A protein surface that mixes greasy patches with charged side chains poses a double problem: a binder has to cover the hydrocarbon without stranding the charges away from water. The site on this target, a CRM domain-containing protein from Bacillota, was such a surface.

Target sequence: MLNNQDKKYLRGLAQEQSALIQIGKAGLSVNLYESIDLALEAHELIKVSLLKTAPIDAREAAIECAANTHSEVVHIVGRTFVLYRRSKENKLGLKK

The starting binder was a nanobody (VHH): QVQLQESGGGLVQAGGSLRLSCTTSGFTFSTYAISWFRQAPGEEREFVGAIIGRTGYTDYADSVKGRFTISRDNAKNTFYLQMNSLKTEDTAVYYCARLGFPGSGSSYRVWGQGTQVTVSS

Here is the predicted structure of the unmutated complex.
């Protein structure tokens, strides 16, 4: 579980990132979760955006994606959200 | 089969409080999220809030933030929606839901039957 200081740090890093993954009209799916899982392992910190065609609220999507990928929600703003998961390599160097 | 059953609805005066329950069966300790939705007459269902079972992370729609709290009792396989400072615009049928997956493909929601909350002025 991220503490408040780690969340603040990760939000700062995420401001400079573009969304790696977009949720469209298909909404949430197994294929989406597989894509998020790979992106989290590669980057640890990822930004996801919802296209206007997405049939799901951004808060719901963030929570469902975090639950299904065993990641943590760092930030939700508008139609975007940021997820964090420590990888094997611990690329961002956060404490467990 | 996964099943969800809401209870605890009723009539309450504005400013009052009510606690809804969502009893679950057919799934184990949870990597799942449970969401609450509501639907007023003539309106689409709207997101109220959700909880990630494993971490306890919650988030809420702006219209209820600060007034509603979602919690879980693992021993009873039950999720709660504590509603405080109720307003007449909170009147709706309240549903709990989770996402399910039919193998490959897009997710679907599993809904409970709903419980009526009526807030009188």
């Amino acid at each position: 579980m991220l503490n408040n200081q780690d969340k603040k740090y990760l939000r700062g890093l995420a401001q400079e990132q573009s969304a790696l993954i977009q949720i469209g009209k298909a909404g949430l799916s197994v294929n989406l979760y597989e894509s998020i899982d790979l992106a989290l392992e590669a980057h640890e910190l990822i930004k996801v955006s919802l296209l206007k065609t997405a049939p799901i609220d951004a808060r719901e999507a963030a929570i469902e994606c975090a639950a299904n990928t065993h990641s943590e929600v760092v930030h939700i703003v508008g139609r975007t959200f940021v997820l964090y998961r420590r990888s094997k390599e611990n690329k961002l160097g956060l404490k467990k | 089969q996964v099943q969800l059953q809401e209870s605890g609805g009723g009539l309450v005066q504005a400013g009052g409080s009510l606690r809804l329950s969502c009893t679950t069966s057919g799934f184990t300790f949870s990597t799942y999220a449970i969401s609450w939705f509501r639907q007023a007459p003539g309106e689409e269902r709207e997101f109220v809030g959700a909880i990630i079972g494993r971490t306890g992370y919650t988030d809420y729609a702006d219209s209820v933030k600060g007034r509603f709290t979602i919690s879980r009792d693992n021993a009873k396989n039950t999720f709660y929606l504590q509603m405080n400072s109720l307003k007449t615009e909170d009147t709706a049928v309240y549903y709990c839901a989770r996402l399910g997956f039919p193998g490959s493909g897009s997710s679907y929601r599993v809904w409970g039957q709903g419980t009526q909350v009526t807030v009188s002025s």

None of these binders was made or tested, and all structures and outcomes were computed. Numbering runs sequentially along each chain, without an antibody scheme, and all mutations were in the binder.

A target helix displayed nonpolar I63 and A67 beside charged R59, E60 and E64. The binder's CDR2 loop covered I63 with A50, I52 and Y57, while binder D62 and R109 formed salt bridges with target R59 and E60, respectively. In CDR3, L99 and S107 lay against target L28, and F101 against target V30 and Y33.

The first candidate, Y57F with S107V, was predicted to perform worse than the starting design. It removed a hydroxyl from the ring covering target I63 and V73, and replaced a serine hydrogen-bonded to the backbone of target L28. No reliable pose emerged, leaving the new contacts unknown.

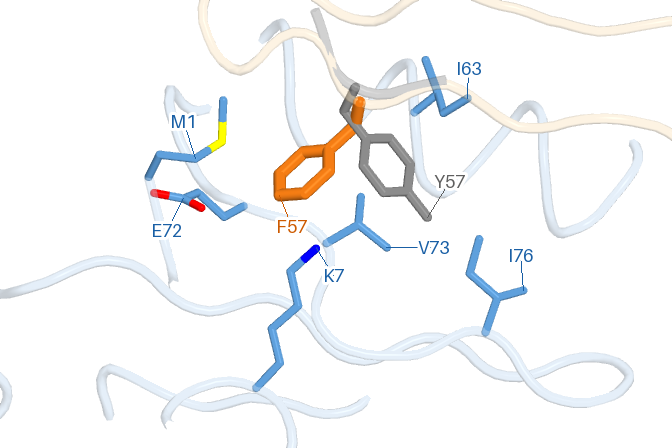
Y57F overlaid on the earlier pose near target I63 and V73, with the old side chain gray, the new one orange and target residues blue. Each close-up shows one of several predicted models, with close polar atoms joined by dashes; the text follows the consensus of the predictions, so the two can differ.

With S35R and A50V, modelled binding deteriorated relative to the start. Binder S35, in CDR1, had grazed target E60 and E64, and A50 had rested on target I63. Arginine might complement those acids, but both replacements needed more room. Crowding was plausible, though the complex was too uncertain to show it.

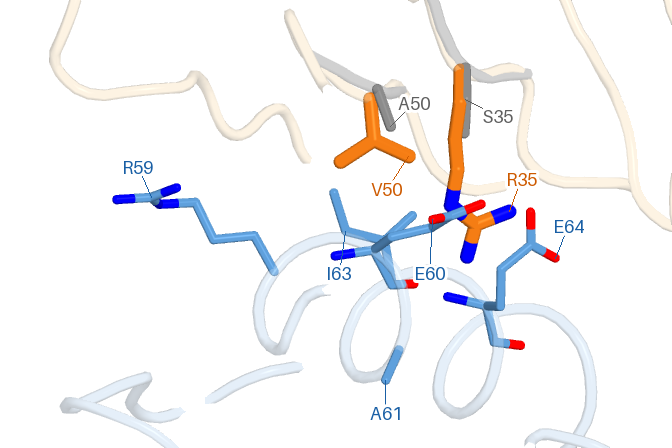
S35R and A50V on the earlier pose, near target E60, I63 and E64.

When the binder carried T31S and G105D, its expected affinity fell. T31 had only brushed target A67, N68 and H70, and G105 target S29 and V30. These light contacts did not explain the loss, and the candidate had no dependable pose.

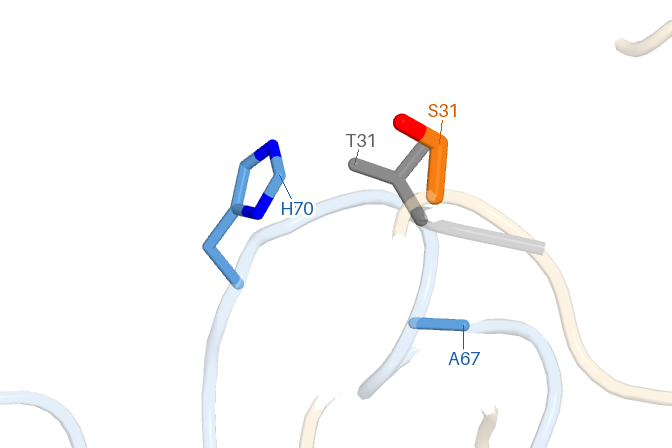
T31S beside target A67 and H70.

For L99I with F101L, predicted binding weakened. Binder L99 had lain against target L28 and E64, and F101 against V30 and Y33. Both replacements stayed hydrophobic, so shape may have mattered, although their placement was unresolved.

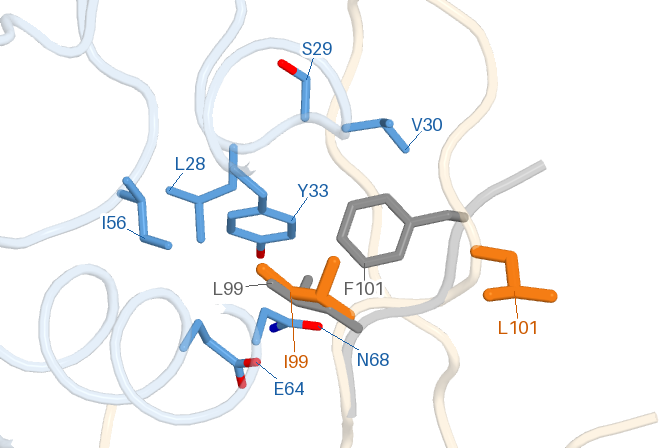
L99I and F101L among target L28, V30, Y33 and E64.

Compared with the start, A33S with Y57F ranked lower for computed binding. A hydroxyl appeared where binder A33 had skimmed target I63, E64 and A67, and another disappeared from the ring over target V73. Without a trustworthy pose, neither could be singled out.

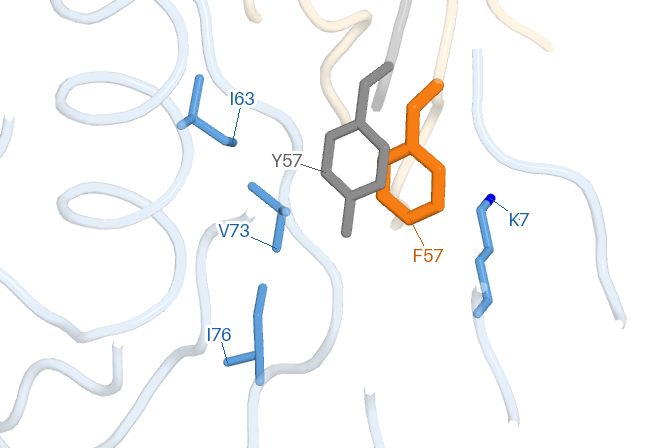
Y57F near target I63, V73 and I76.

The I52L, Y57F and S107G candidate performed worse in the prediction. It altered two side chains covering target I63 and put flexible glycine where the binder's backbone had paired with target L28. Either region could have suffered, but no clear binding geometry emerged.

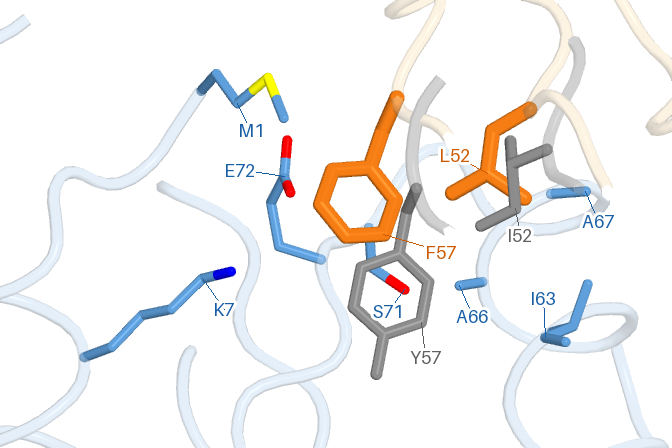
I52L and Y57F near target I63, A66 and A67.

With L99G, F101Y and G105P, computed binding declined. Glycine removed the side chain resting on target L28 and E64, tyrosine added polarity to the ring that had met Y33, and proline constrained the loop near V30. CDR3 may have lost its fit, though the pose was uncertain.

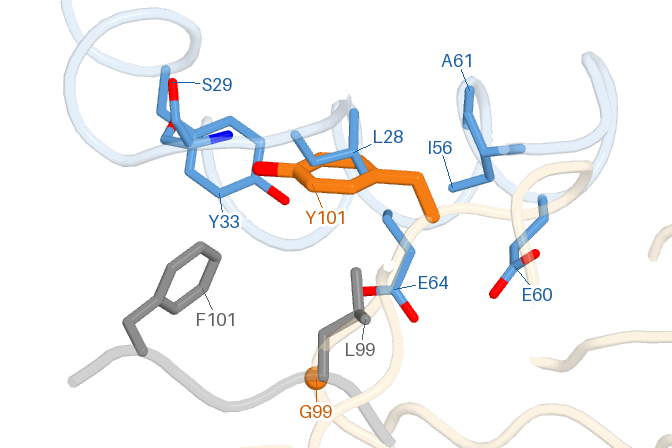
F101Y and L99G on the earlier pose, near target L28, Y33 and E64.

Given S35H and A50L, the binder's predicted affinity dropped. Small residues near target E60, I63 and E64 had again been enlarged, and again the binder could not be placed reliably, suggesting limited space against this helix.

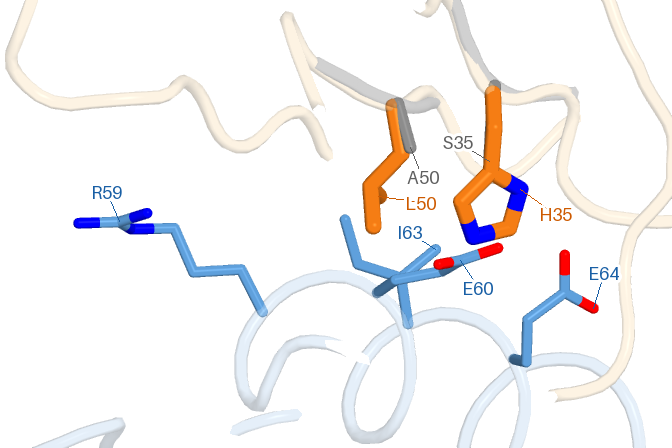
A50L and S35H on the earlier pose, facing target E60, I63 and E64.

For A50R with S107D, binding was expected to deteriorate. A long cation replaced the methyl group on target I63, and an acid replaced the serine bonded to target L28. Charge might suit neither nonpolar neighbour, but no firm pose supported that inference.

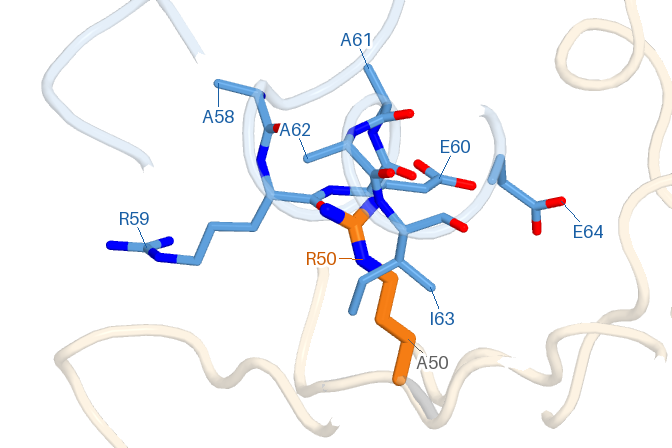
A50R on the earlier pose, beside target R59, E60 and I63.

A33S with G105N ranked below the start for predicted binding. The original residues had made only glancing contact, A33 around target I63 and G105 around V30. The new geometry was unsettled and the cause unclear.

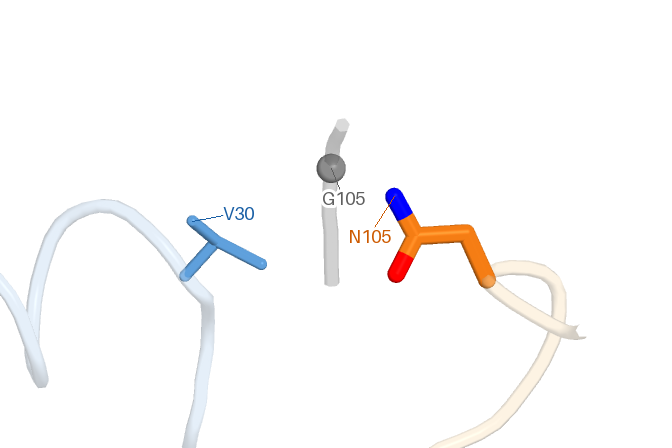
G105N on the earlier pose, near target V30.

The I52E, F101M and Y108E candidate was predicted to perform far better than the start, and became the best design so far. Binder E52 still lay against target I63 and A67, as glutamate's methylene groups allow. M101 gave up the old ring's steady contacts with target V30 and Y33, and position 108 had no lasting contact before or after.

Elsewhere, binder R54 gained a hydrogen bond to the backbone of target S71, and Y57 reached target I76. CDR2 may have settled more closely, but the gain could not be assigned to any one mutation. All three were carried forward.

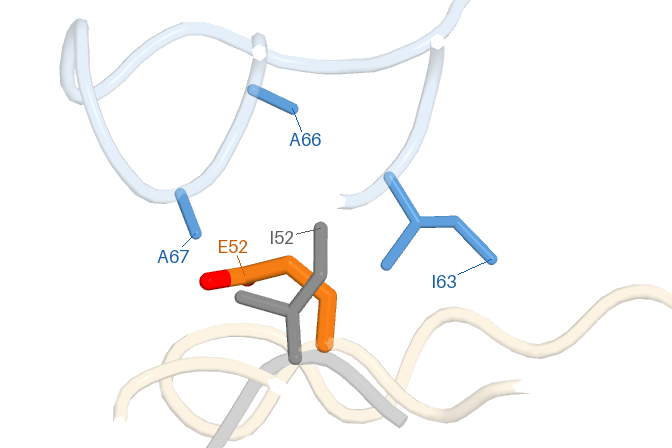
I52E against target I63, A66 and A67.

With Y32R, S104D and G105L added, modelled binding deteriorated. Binder R32 traded faint contact with target A67 and H70 for a salt bridge to E64. Positions 104 and 105 had both grazed target V30; now D104 held no steady contact and L105 met target Y33. Attractive new contacts thus did not guarantee a better design.

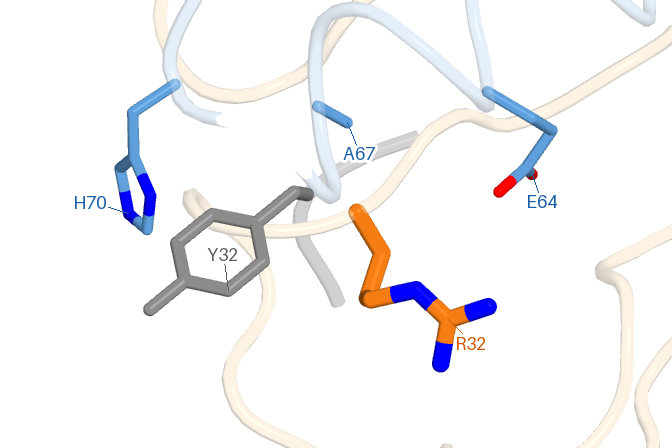
Y32R near target E64, A67 and H70.

When the binder carried R54E, D59K and G105N, expected affinity fell steeply, and no reliable pose remained. R54 had engaged target H70 and S71, D59 had lain against target R59, and G105 had brushed V30. The charge reversals plausibly cost the S71 hydrogen bond and introduced repulsion with target R59.

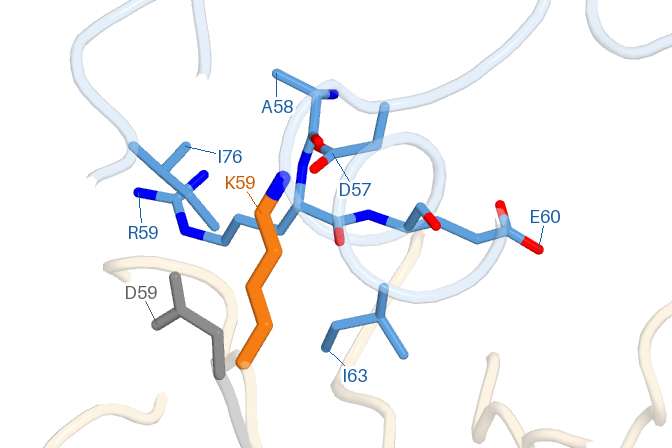
D59K on the earlier pose, near target R59, I63 and I76.

For Y57T, L99S and S104V, predicted binding deteriorated greatly. Small polar residues replaced the ring spanning target I63, V73 and I76 and the leucine on E64, whereas S104 had scarcely met V30. Lost packing was a reasonable explanation, although the complex was unresolved.

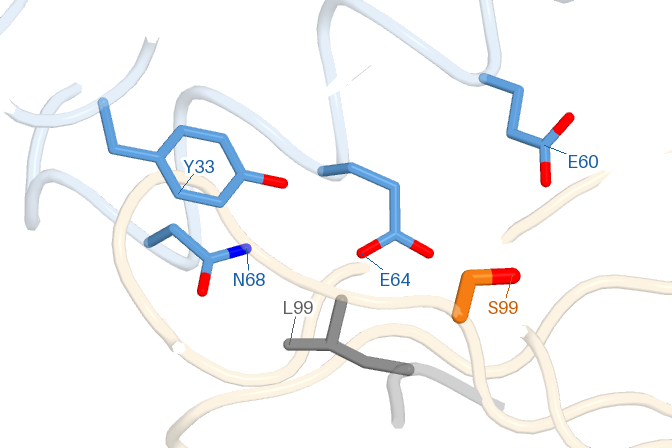
L99S on the earlier pose, near target Y33, E60 and E64.

Against the best design so far, T58I, G105N and S107P ranked lower for computed binding. The first two lost slight contacts with target I63 and V30. Proline, with neither a backbone NH nor a hydroxyl, lost serine's hydrogen bond to target L28, which may have contributed.

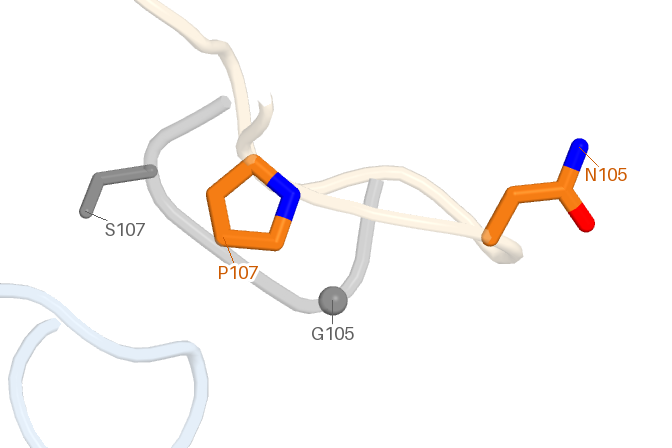
S107P and G105N, with the old binder laid onto the new pose.

The L99E, S106D and S107Y candidate performed far worse in the prediction and had no dependable pose. S106 had lacked steady contact, but L99 had rested on target E64, which a glutamate could repel. Bulky tyrosine might also have disrupted the hydrogen bond to target L28.

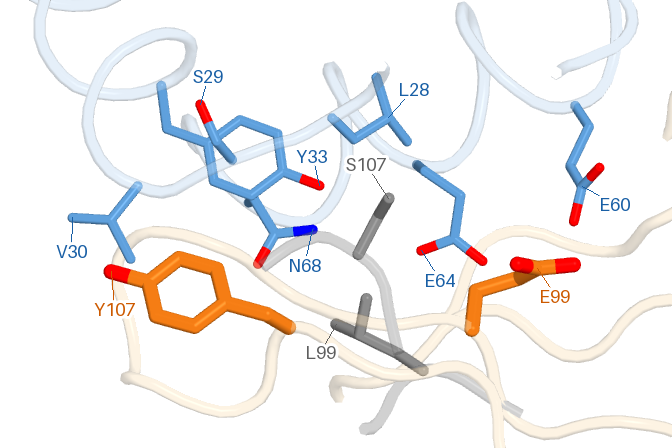
S107Y and L99E on the earlier pose, near target L28, E60 and E64.

With Y57F and G103Y, predicted binding improved, and both mutations were kept. F57 retained the contacts with target I63, V73 and I76. Where G103 had merely grazed target V30, Y103 lay against Y33, E34, D37 and N68, hydrogen-bonding to D37 and, through its backbone, to N68. Binder P102 also gained contact with target V30.

These contacts pointed toward Y103, though no candidate isolated it. Y57F had appeared in three poorer candidates, a warning against judging a mutation by its company.

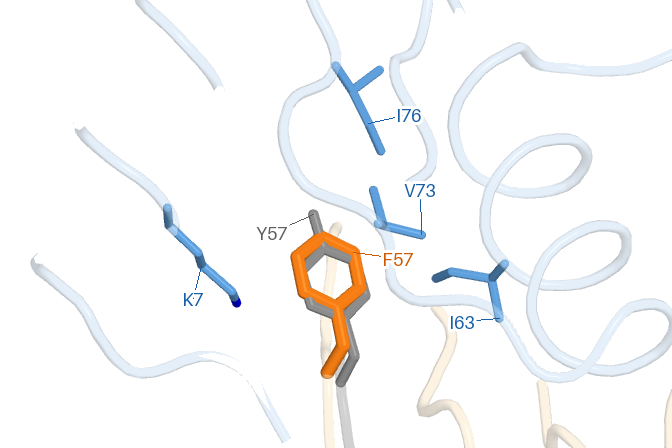
Y57F beside target K7, I63, V73 and I76.

Given A33Q and T55S, the binder's computed affinity fell sharply, and its placement became uncertain. Glutamine may have been too large where alanine had just reached target I63, while serine removed a methyl group from a residue touching target M1 and E72.

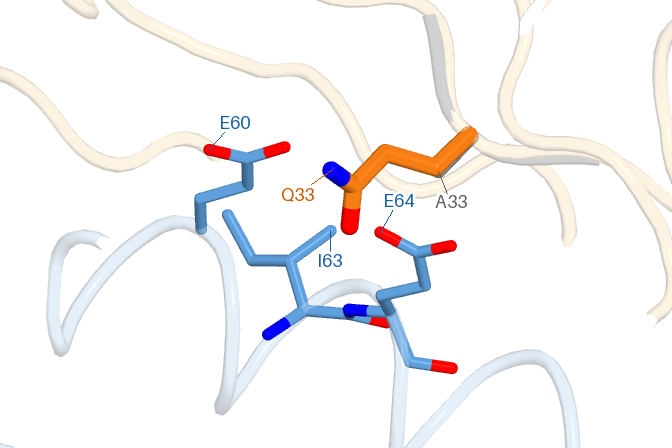
A33Q on the earlier pose, facing target E60, I63 and E64.

For Y32F with S106P, binding was predicted to improve, and both were kept. Neither position had held a steady contact; now F32 brushed target A67, and P106 target A26, L28 and S29. Binder S107 regained its backbone-to-backbone hydrogen bond with target L28, while P102 lost a contact with target Y33. Proline may have braced the loop for that bond, but its effect was not separated from that of Y32F.

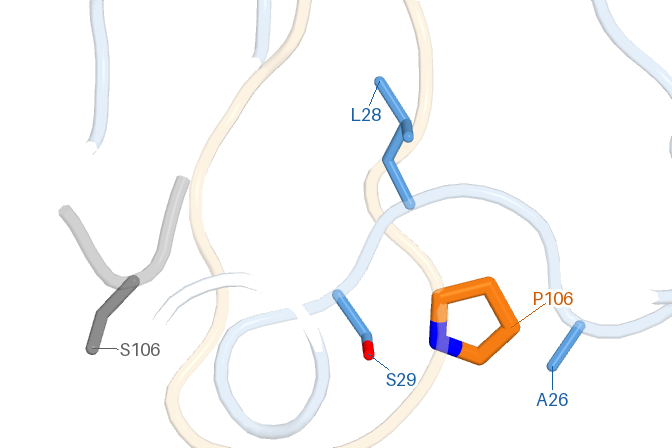
S106P near target A26, L28 and S29, with the old binder laid onto the new pose.

This design was the best overall, with a confidently modelled interface and predicted binding far better than the start. It carried Y32F, I52E, Y57F, F101M, G103Y, S106P and Y108E.

Final sequence: QVQLQESGGGLVQAGGSLRLSCTTSGFTFSTFAISWFRQAPGEEREFVGAIEGRTGFTDYADSVKGRFTISRDNAKNTFYLQMNSLKTEDTAVYYCARLGMPYSGPSERVWGQGTQVTVSS

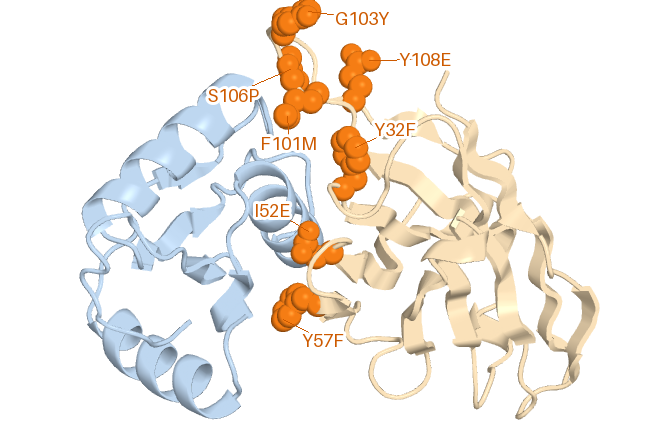
The final complex, with the target pale blue, the binder pale orange and side chains that differ from the start as orange spheres.

The predictions favored a close cover over target I63: small alanines at binder positions 33 and 50, glutamate's carbon chain at 52, and an aromatic ring at 57 extending to target V73 and I76. Around it, binder F37 and F47 lay on target E60, binder D62 and R109 paired with target R59 and E60, and binder R54 bonded to the backbone of target S71.

In CDR3, they favored leucine at 99 and serine at 107 against target L28, with proline at 106. In the final model, binder M101 met target V30, Y33 and N68, while Y103 was no longer among the main contacts, leaving its role less certain. The combinations to avoid were those that enlarged binder positions 33, 35 or 50, reversed the charges at 54 and 59, or replaced L99 or S107, with the caution that every such mutation was judged alongside others.